The target is a 30S ribosomal protein homolog from Bacillota, or possibly one domain of it.

Target sequence: MELNKEIIKGHVESIILSLLQEKDLYGYEISKLIRENSKEAFEVKDGTLYVVLKRLEKLGLVISYWGDCKSGGGRRKYFKITEDGVNYLKEKKSEWEFLKSIMNIFLGGE

Starting minibinder sequence: HYSGFPEELYNEMVEAFMNRLRENDGDEDIDYEKVLRLAYEELVKKKPQEKEIFKEIAEEFIKQVKDYLQ

Structure prediction before any mutation:
């Protein structure tokens, strides 16, 4: 079963914020975790990921900083969820639970 | 490592892209292809010997963003 891209598109921000609530991550880690946690059912390509991250940063929901890496691979840009981002995610979780309750009434779920 | 690109060059493209996106914060209709082309041109000026690698990274990002926005 494959996810409809238009449905999941409205939830990419919440998915990213949920990962950043656990720890600060750089973009490659975020894209990798999305693939792994969804068991390859969903992915956000790297270019798209940075567009979404920039939007989250503009909204004040994440901040970014440069981490130093001894690998010689250059600097990595890390993202950190803000207090506003945590509050936003909490509201989105509540909206999701409400949506599930409504859909269950009409689609016969529990 | 990063989709088959050297990590340093990949991270330079990310930095240039994000910085130029930040410069467009007030614009609803960001031309992402133009932003990525400008990032590419910036990097080629700094490291002309890496031109083909920067081009491939930018084109990949453009394709990904276009697919996302359609």
């Amino acid at each position: 079963m494959e996810l409809n891209k238009e449905i999941i598109k409205g939830h990419v921000e919440s998915i990213i914020l949920s990962l950043l609530q656990e720890k600060d991550l750089y973009g490659y880690e975020i894209s990798k975790l999305i693939r792994e946690n969804s068991k390859e059912a969903f992915e956000v390509k790297d270019g798209t990921l940075y567009v979404v991250l920039k939007r989250l940063e503009k909204l004040g929901l994440v901040i970014s900083y440069w981490g130093d890496c001894k690998s010689g691979g250059g600097r990595r840009k890390y993202f950190k969820i803000t207090e506003d981002g945590v509050n936003y995610l909490k509201e989105k979780k509540s909206e999701w639970e409400f949506l599930k309750s409504i859909m269950n009434i009409f689609l016969g779920g529990e | 490592h990063y989709s088959g690109f050297p990590e340093e060059l990949y991270n330079e493209m990310v930095e240039a892209f994000m910085n130029r996106l930040r410069e467009n914060d007030g614009d609803e209709d960001i031309d992402y292809e133009k932003v990525l082309r400008l990032a590419y041109e910036e990097l080629v000026k700094k490291k002309p010997q890496e031109k083909e690698i920067f081009k491939e990274i930018a084109e990949e990002f453009i394709k990904q963003v276009k697919d996302y926005l359609q």

All structures and outcomes described here are computed predictions, and none has been measured.

The Asp25→Asn, Gln64→Tyr variant is built from the starting design, its parent, and is predicted to be much the weaker binder. In the parent, loop residue Asp25 forms a salt bridge with target Lys54, while Gln64 in helix 3 hydrogen-bonds to the target backbone at Asp46 and Gly47. The variant has no reliable pose, so either the lost charge or the bulky ring could be responsible.

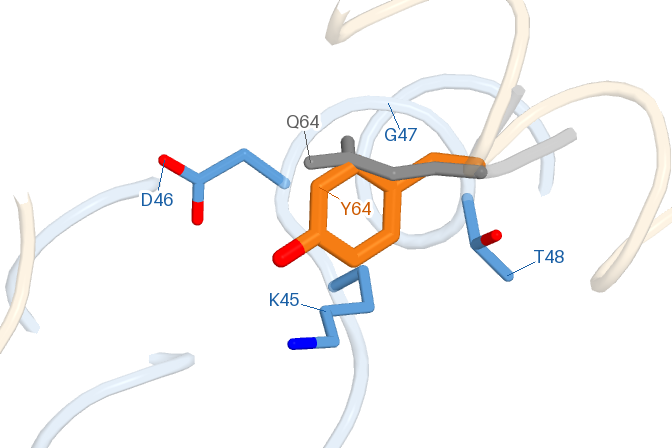
Gln64→Tyr overlaid on the parent's pose, with the old side chain gray, the new one orange, and target Lys45, Asp46, Gly47 and Thr48 blue. These views use one predicted model apiece and draw its polar contacts as dashes; the text follows the consensus of the predictions, so the two can differ.

When introduced into the same parent, Asp25→Phe and Tyr32→Leu severely impair predicted binding. Phenylalanine cannot form the salt bridge to target Lys54, and leucine replaces the helix 2 ring that rests on target Val51. The binder's placement becomes uncertain, and the two effects cannot be separated.

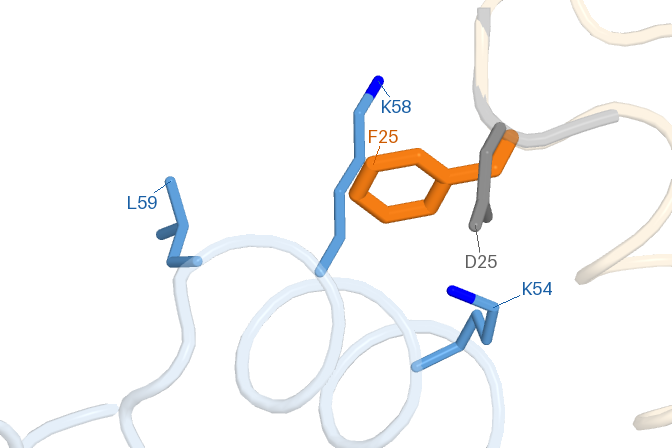
Asp25→Phe overlaid on the parent's pose, near target Lys54, Lys58 and Leu59.

There is reason to expect that Met18→Ile with Gln64→Asn makes binding far weaker. Met18, in binder helix 1, lies against target Tyr50, Lys54 and Phe79. Isoleucine branches close to the backbone and may fit there poorly, while asparagine shortens the side chain at position 64. No dependable pose emerges to distinguish these changes.

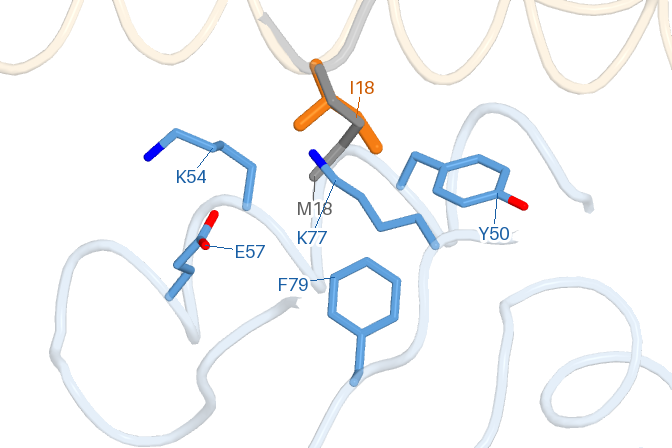
Met18→Ile overlaid on the parent's pose, among target Tyr50, Lys54, Lys77 and Phe79.

If Met18→His is made alone, predicted binding goes down. The binder no longer has a well-defined position on the target. A rigid, polar ring is probably a poor substitute for a flexible, nonpolar chain beside target Tyr50 and Phe79.

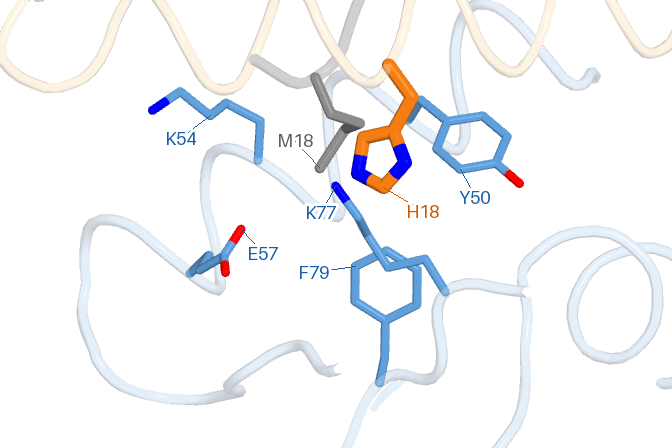
Met18→His with target Tyr50, Lys54, Lys77 and Phe79.

With Tyr32→Phe, the binder is expected to bind less strongly. The mutation removes only the hydroxyl from the ring that touches target Val51, yet the pose becomes unreliable. That nonpolar contact does not explain the loss.

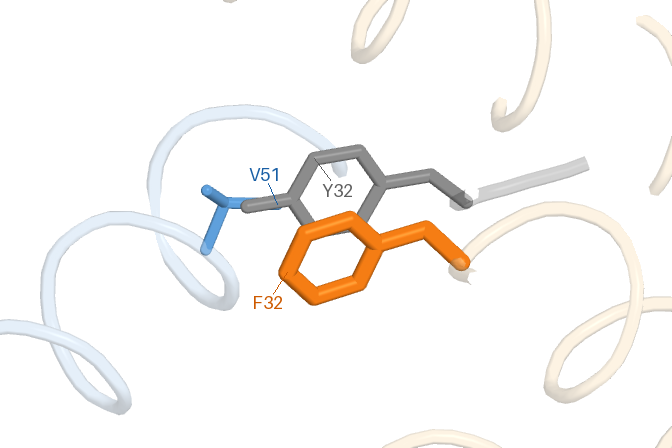
Tyr32→Phe beside target Val51.

The effect of Tyr32→Val with Val65→Leu is a much looser modelled hold. Both parent residues contact target Val51, and Val65, in helix 3, also meets target Gly47. Shrinking one side chain while enlarging the other may spoil their joint fit, although the variant cannot be placed well enough to tell.

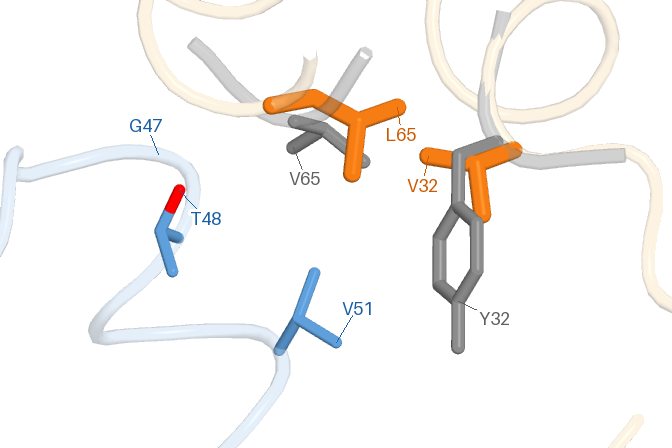
Tyr32→Val and Val65→Leu overlaid on the parent's pose, with target Gly47, Thr48 and Val51.

The Phe17→Trp variant, also built from the starting design, is predicted to be the stronger binder. In helix 1, tryptophan keeps the contacts with target Tyr50 and Val51 and extends to Gly47. Glycine leaves the target helix exposed, and the larger ring plausibly covers that surface better. Elsewhere, binder Tyr2 gains a hydrogen bond to target Tyr26, while binder Met18 loses contact with target Lys54. This variant becomes the parent.

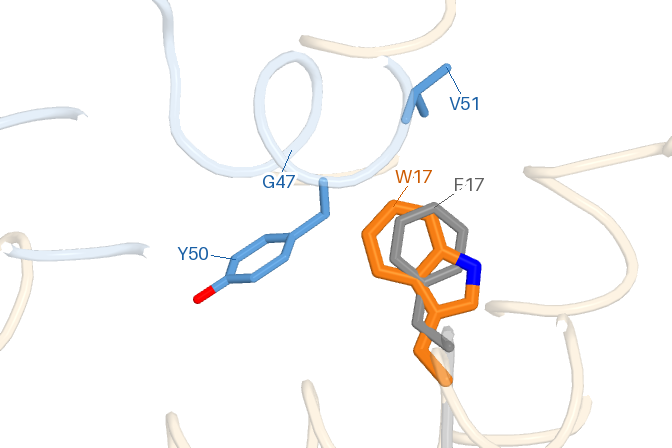
Phe17→Trp with target Gly47, Tyr50 and Val51.

Introduced into this parent, Met18→Val and Leu69→Phe greatly impair computed binding. Binder Met18 now sits against target Tyr50 and Lys77, whereas Leu69 in helix 3 has no persistent target contact. Valine may be too short to replace methionine, but without a credible pose, harm from the added ring cannot be excluded.

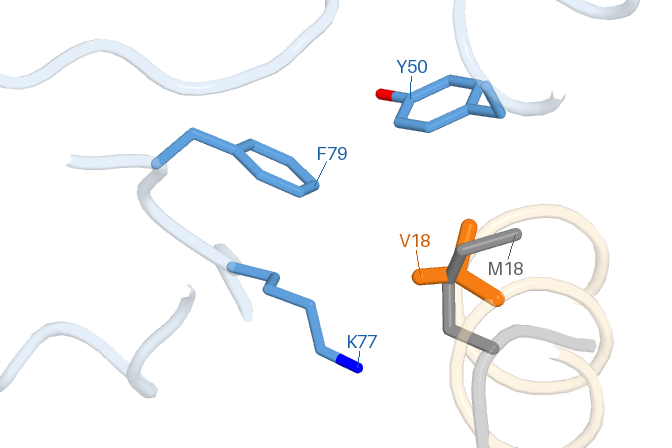
Met18→Val with target Tyr50, Lys77 and Phe79.

Asp25→Pro with Gln64→Asn can be expected to make binding weaker. Asn64 retains the parent's contacts with target Lys45, Gly47 and Thr48. Pro25 keeps a backbone hydrogen bond to target Lys58 but gives up the salt bridge to Lys54. The pose shifts, and binder Tyr68 loses its hydrogen bond to target Arg55. The missing charge is a plausible cause, although neither mutation is tested alone.

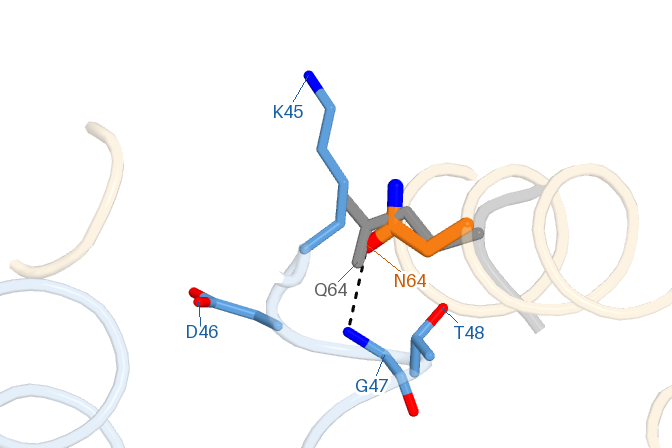
Gln64→Asn with target Lys45, Asp46, Gly47 and Thr48.

If Leu21→Asp is made in helix 1, predicted binding falls. Leucine only grazes target Lys54, whereas aspartate forms a salt bridge with target Lys77. However, the binder shifts, and its Tyr2 loses hydrogen bonds to target Tyr26 and Arg76. The new ion pair apparently does not repay the cost of this rearrangement.

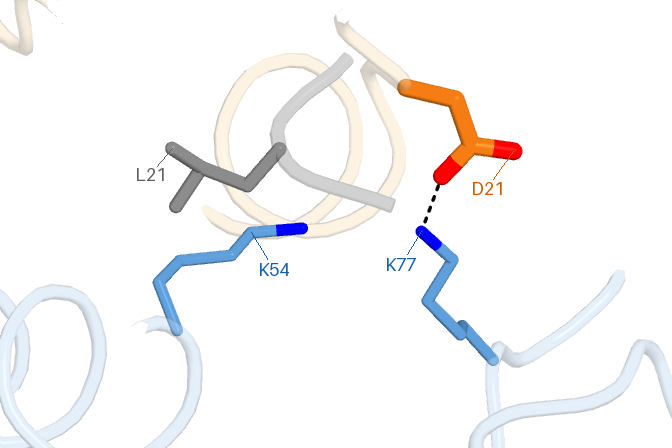
Leu21→Asp near target Lys54 and Lys77, with the parent overlaid on the variant's pose.

Carrying Glu28→Gly and Tyr32→Phe, the binder is expected to bind about as strongly as the parent. Loop position 28 brushes target Lys58 with either residue. Phe32 stays on target Val51 and adds contact with Lys54, while binder Asp25 loses its backbone hydrogen bond to target Lys58. The earlier penalty for Tyr32→Phe thus seems to depend on context, perhaps on position 17 or 28. Neither mutation is kept.

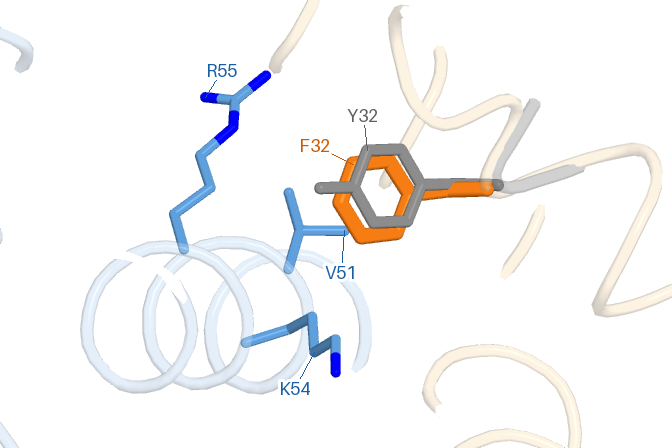
Tyr32→Phe with target Val51, Lys54 and Arg55.

The effect of Gln70→Arg is a looser predicted hold. The binder's C-terminal glutamine makes a backbone hydrogen bond to target Lys9, which arginine scarcely reaches. Repulsion between the positive side chains may contribute. Binder Tyr2 also loses its hydrogen bonds to target Tyr26 and Arg76, a change the local contacts do not explain.

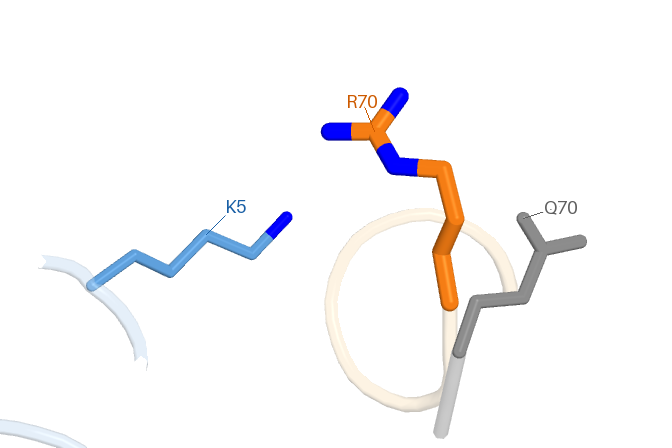
Gln70→Arg near target Lys5.

The Glu8→Phe, Phe61→Tyr variant is modelled as a far weaker binder than the parent. Glu8 in helix 1 lies along the target loop at Gly72 and Gly73, and Phe61 in helix 3 covers target Asp46 and Gly47. A ring at the first site or a hydroxyl at the second could crowd these close approaches, but the variant's pose is too uncertain to say.

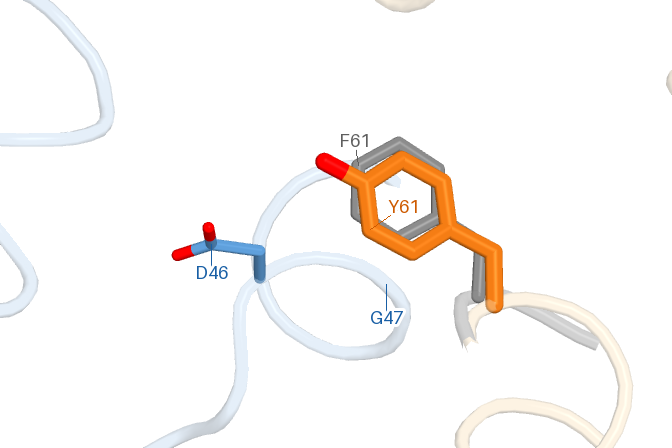
Phe61→Tyr beside target Asp46 and Gly47.

When introduced into the parent, Glu28→Arg has essentially no effect on predicted binding. The marginal contact with target Lys58 disappears, as does the backbone hydrogen bond from binder Asp25 to that lysine, while binder Tyr32 gains contact with target Lys54. Position 28 appears peripheral, since even charge reversal is tolerated. The parent is unchanged.

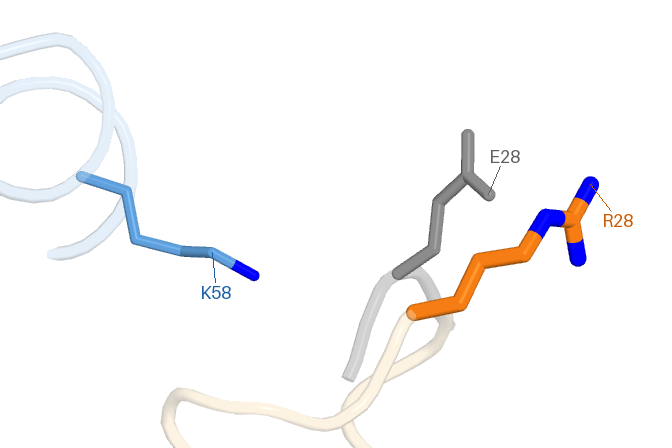
Glu28→Arg near target Lys58.

There is reason to expect that Tyr2→Pro with Arg22→Asp makes binding stronger. Arg22 in helix 1 holds a positive charge close to target Lys77. Aspartate instead forms salt bridges with target Lys54 and Lys77, although it also lies near the acidic Glu57. Pro2 stays against target Tyr28 but forfeits the hydrogen bonds to Tyr26 and Arg76. Binder Glu12 and Glu15 gain contacts along the target loop from Gly73 to Arg75, while binder Trp17 leaves target Val51. Better charge matching is a likely explanation, but the pair is not separated. Both mutations are carried forward.

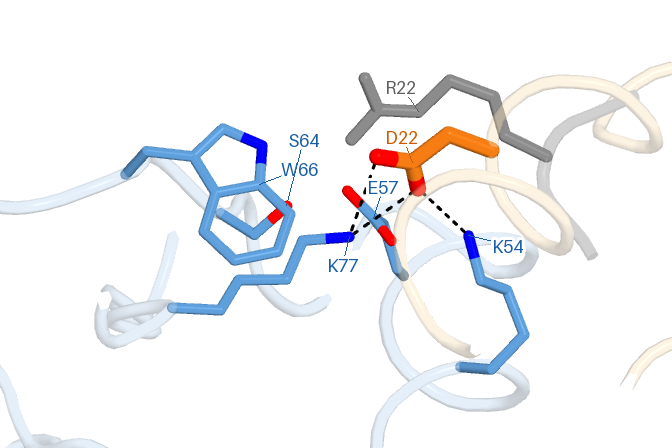
Arg22→Asp with target Lys54, Glu57, Trp66 and Lys77.

If His1→Phe is made in the new parent, predicted binding stays about level. Phenylalanine settles against target Tyr28, which histidine only skims. A contact at the binder's presumably mobile N terminus may be worth little, and His1 is retained.

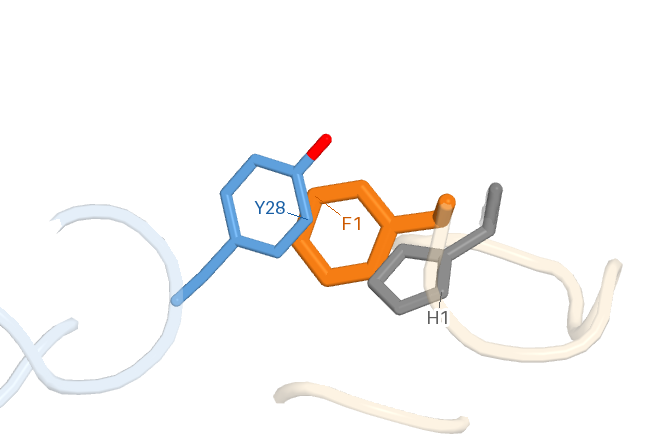
His1→Phe beside target Tyr28.

With Met18→Leu, the binder is predicted to bind more strongly. Leucine touches the same target residues as methionine, namely Tyr50, Trp66 and Lys77, and binder Asn11 gains a hydrogen bond to the backbone of target Gly72. Leucine is nonpolar, less flexible than methionine and better suited to a helix than isoleucine or valine, so it may fill the site at a lower conformational cost. This variant becomes the parent.

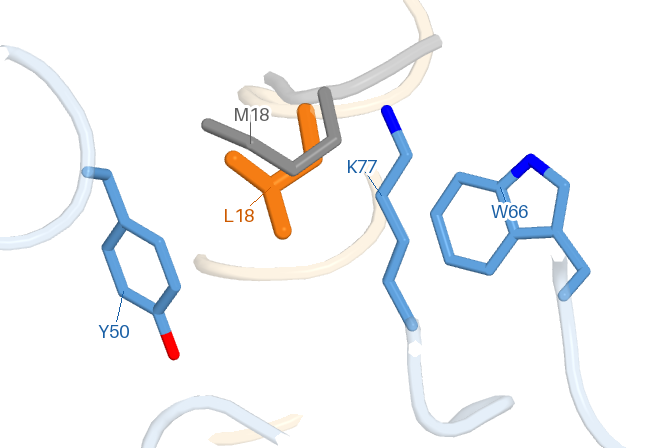
Met18→Leu with target Tyr50, Trp66 and Lys77.

Gly26→Glu leaves the modelled hold neither appreciably tighter nor looser. Neither residue at this loop position makes a lasting target contact, so the added charge presumably finds no partner. The mutation is not kept.

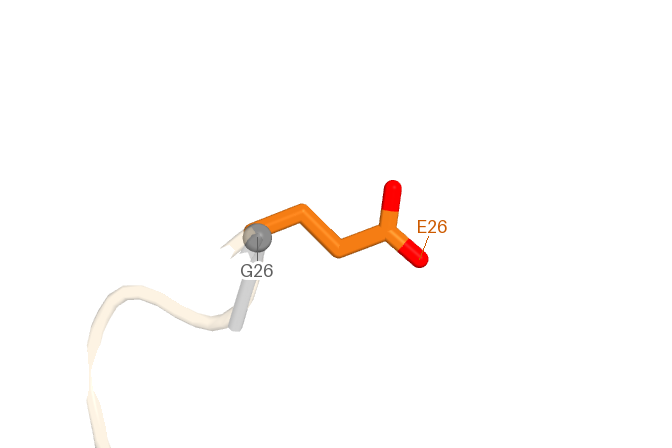
Gly26→Glu, with no target residue close enough to be drawn.

The best design combines Tyr2→Pro, Phe17→Trp, Met18→Leu and Arg22→Asp. It is predicted to bind far better than the starting design, and its interface is modelled with confidence.

Final sequence: HPSGFPEELYNEMVEAWLNRLDENDGDEDIDYEKVLRLAYEELVKKKPQEKEIFKEIAEEFIKQVKDYLQ

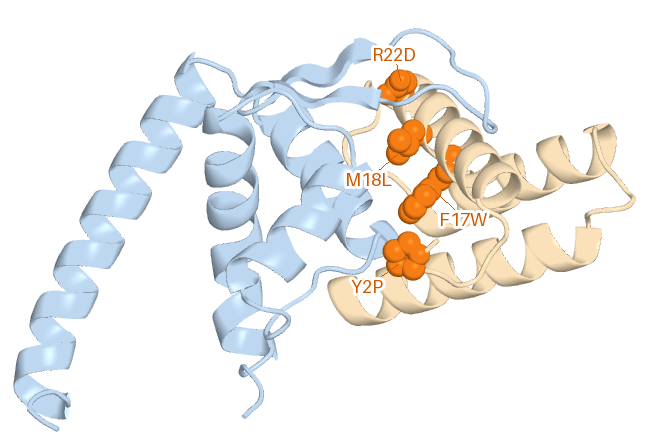
The final complex, with the target pale blue, the binder pale orange and the side chains that differ from the start as orange spheres.

The predictions favor a binder that covers target Gly47, Tyr50, Val51 and Trp66 with well-fitted nonpolar side chains. In binder helix 1, this means a large aromatic ring at position 17 and leucine at 18, alongside Val14. Binder Tyr32, Val65 and Tyr68 complete the patch around target Val51.

Around this core, the predictions favor matched charges and hydrogen bonds to exposed target backbone. Aspartates at binder positions 22 and 25 both pair with target Lys54, and Asp22 also reaches target Lys77, while binder Glu15 pairs with target Arg75. The amides of binder Asn11 and Gln64 bond to target Gly72 and Gly47, respectively. Support for positions 22, 25 and 64 comes from paired mutations, and that for 11, 14, 15 and 68 from modelled contacts alone.

The predictions argue against histidine at binder position 18, aspartate at 21 and arginine at 70. Less directly, paired mutations warn against isoleucine or valine at 18, removing the charge at 25, replacing the ring at 32 with an aliphatic chain, and adding bulk at 8, 61, 64 or 65. The mutations tried at positions 1, 26 and 28 make little difference, and a new contact is no guarantee of stronger predicted binding, particularly when it comes with a shift in pose.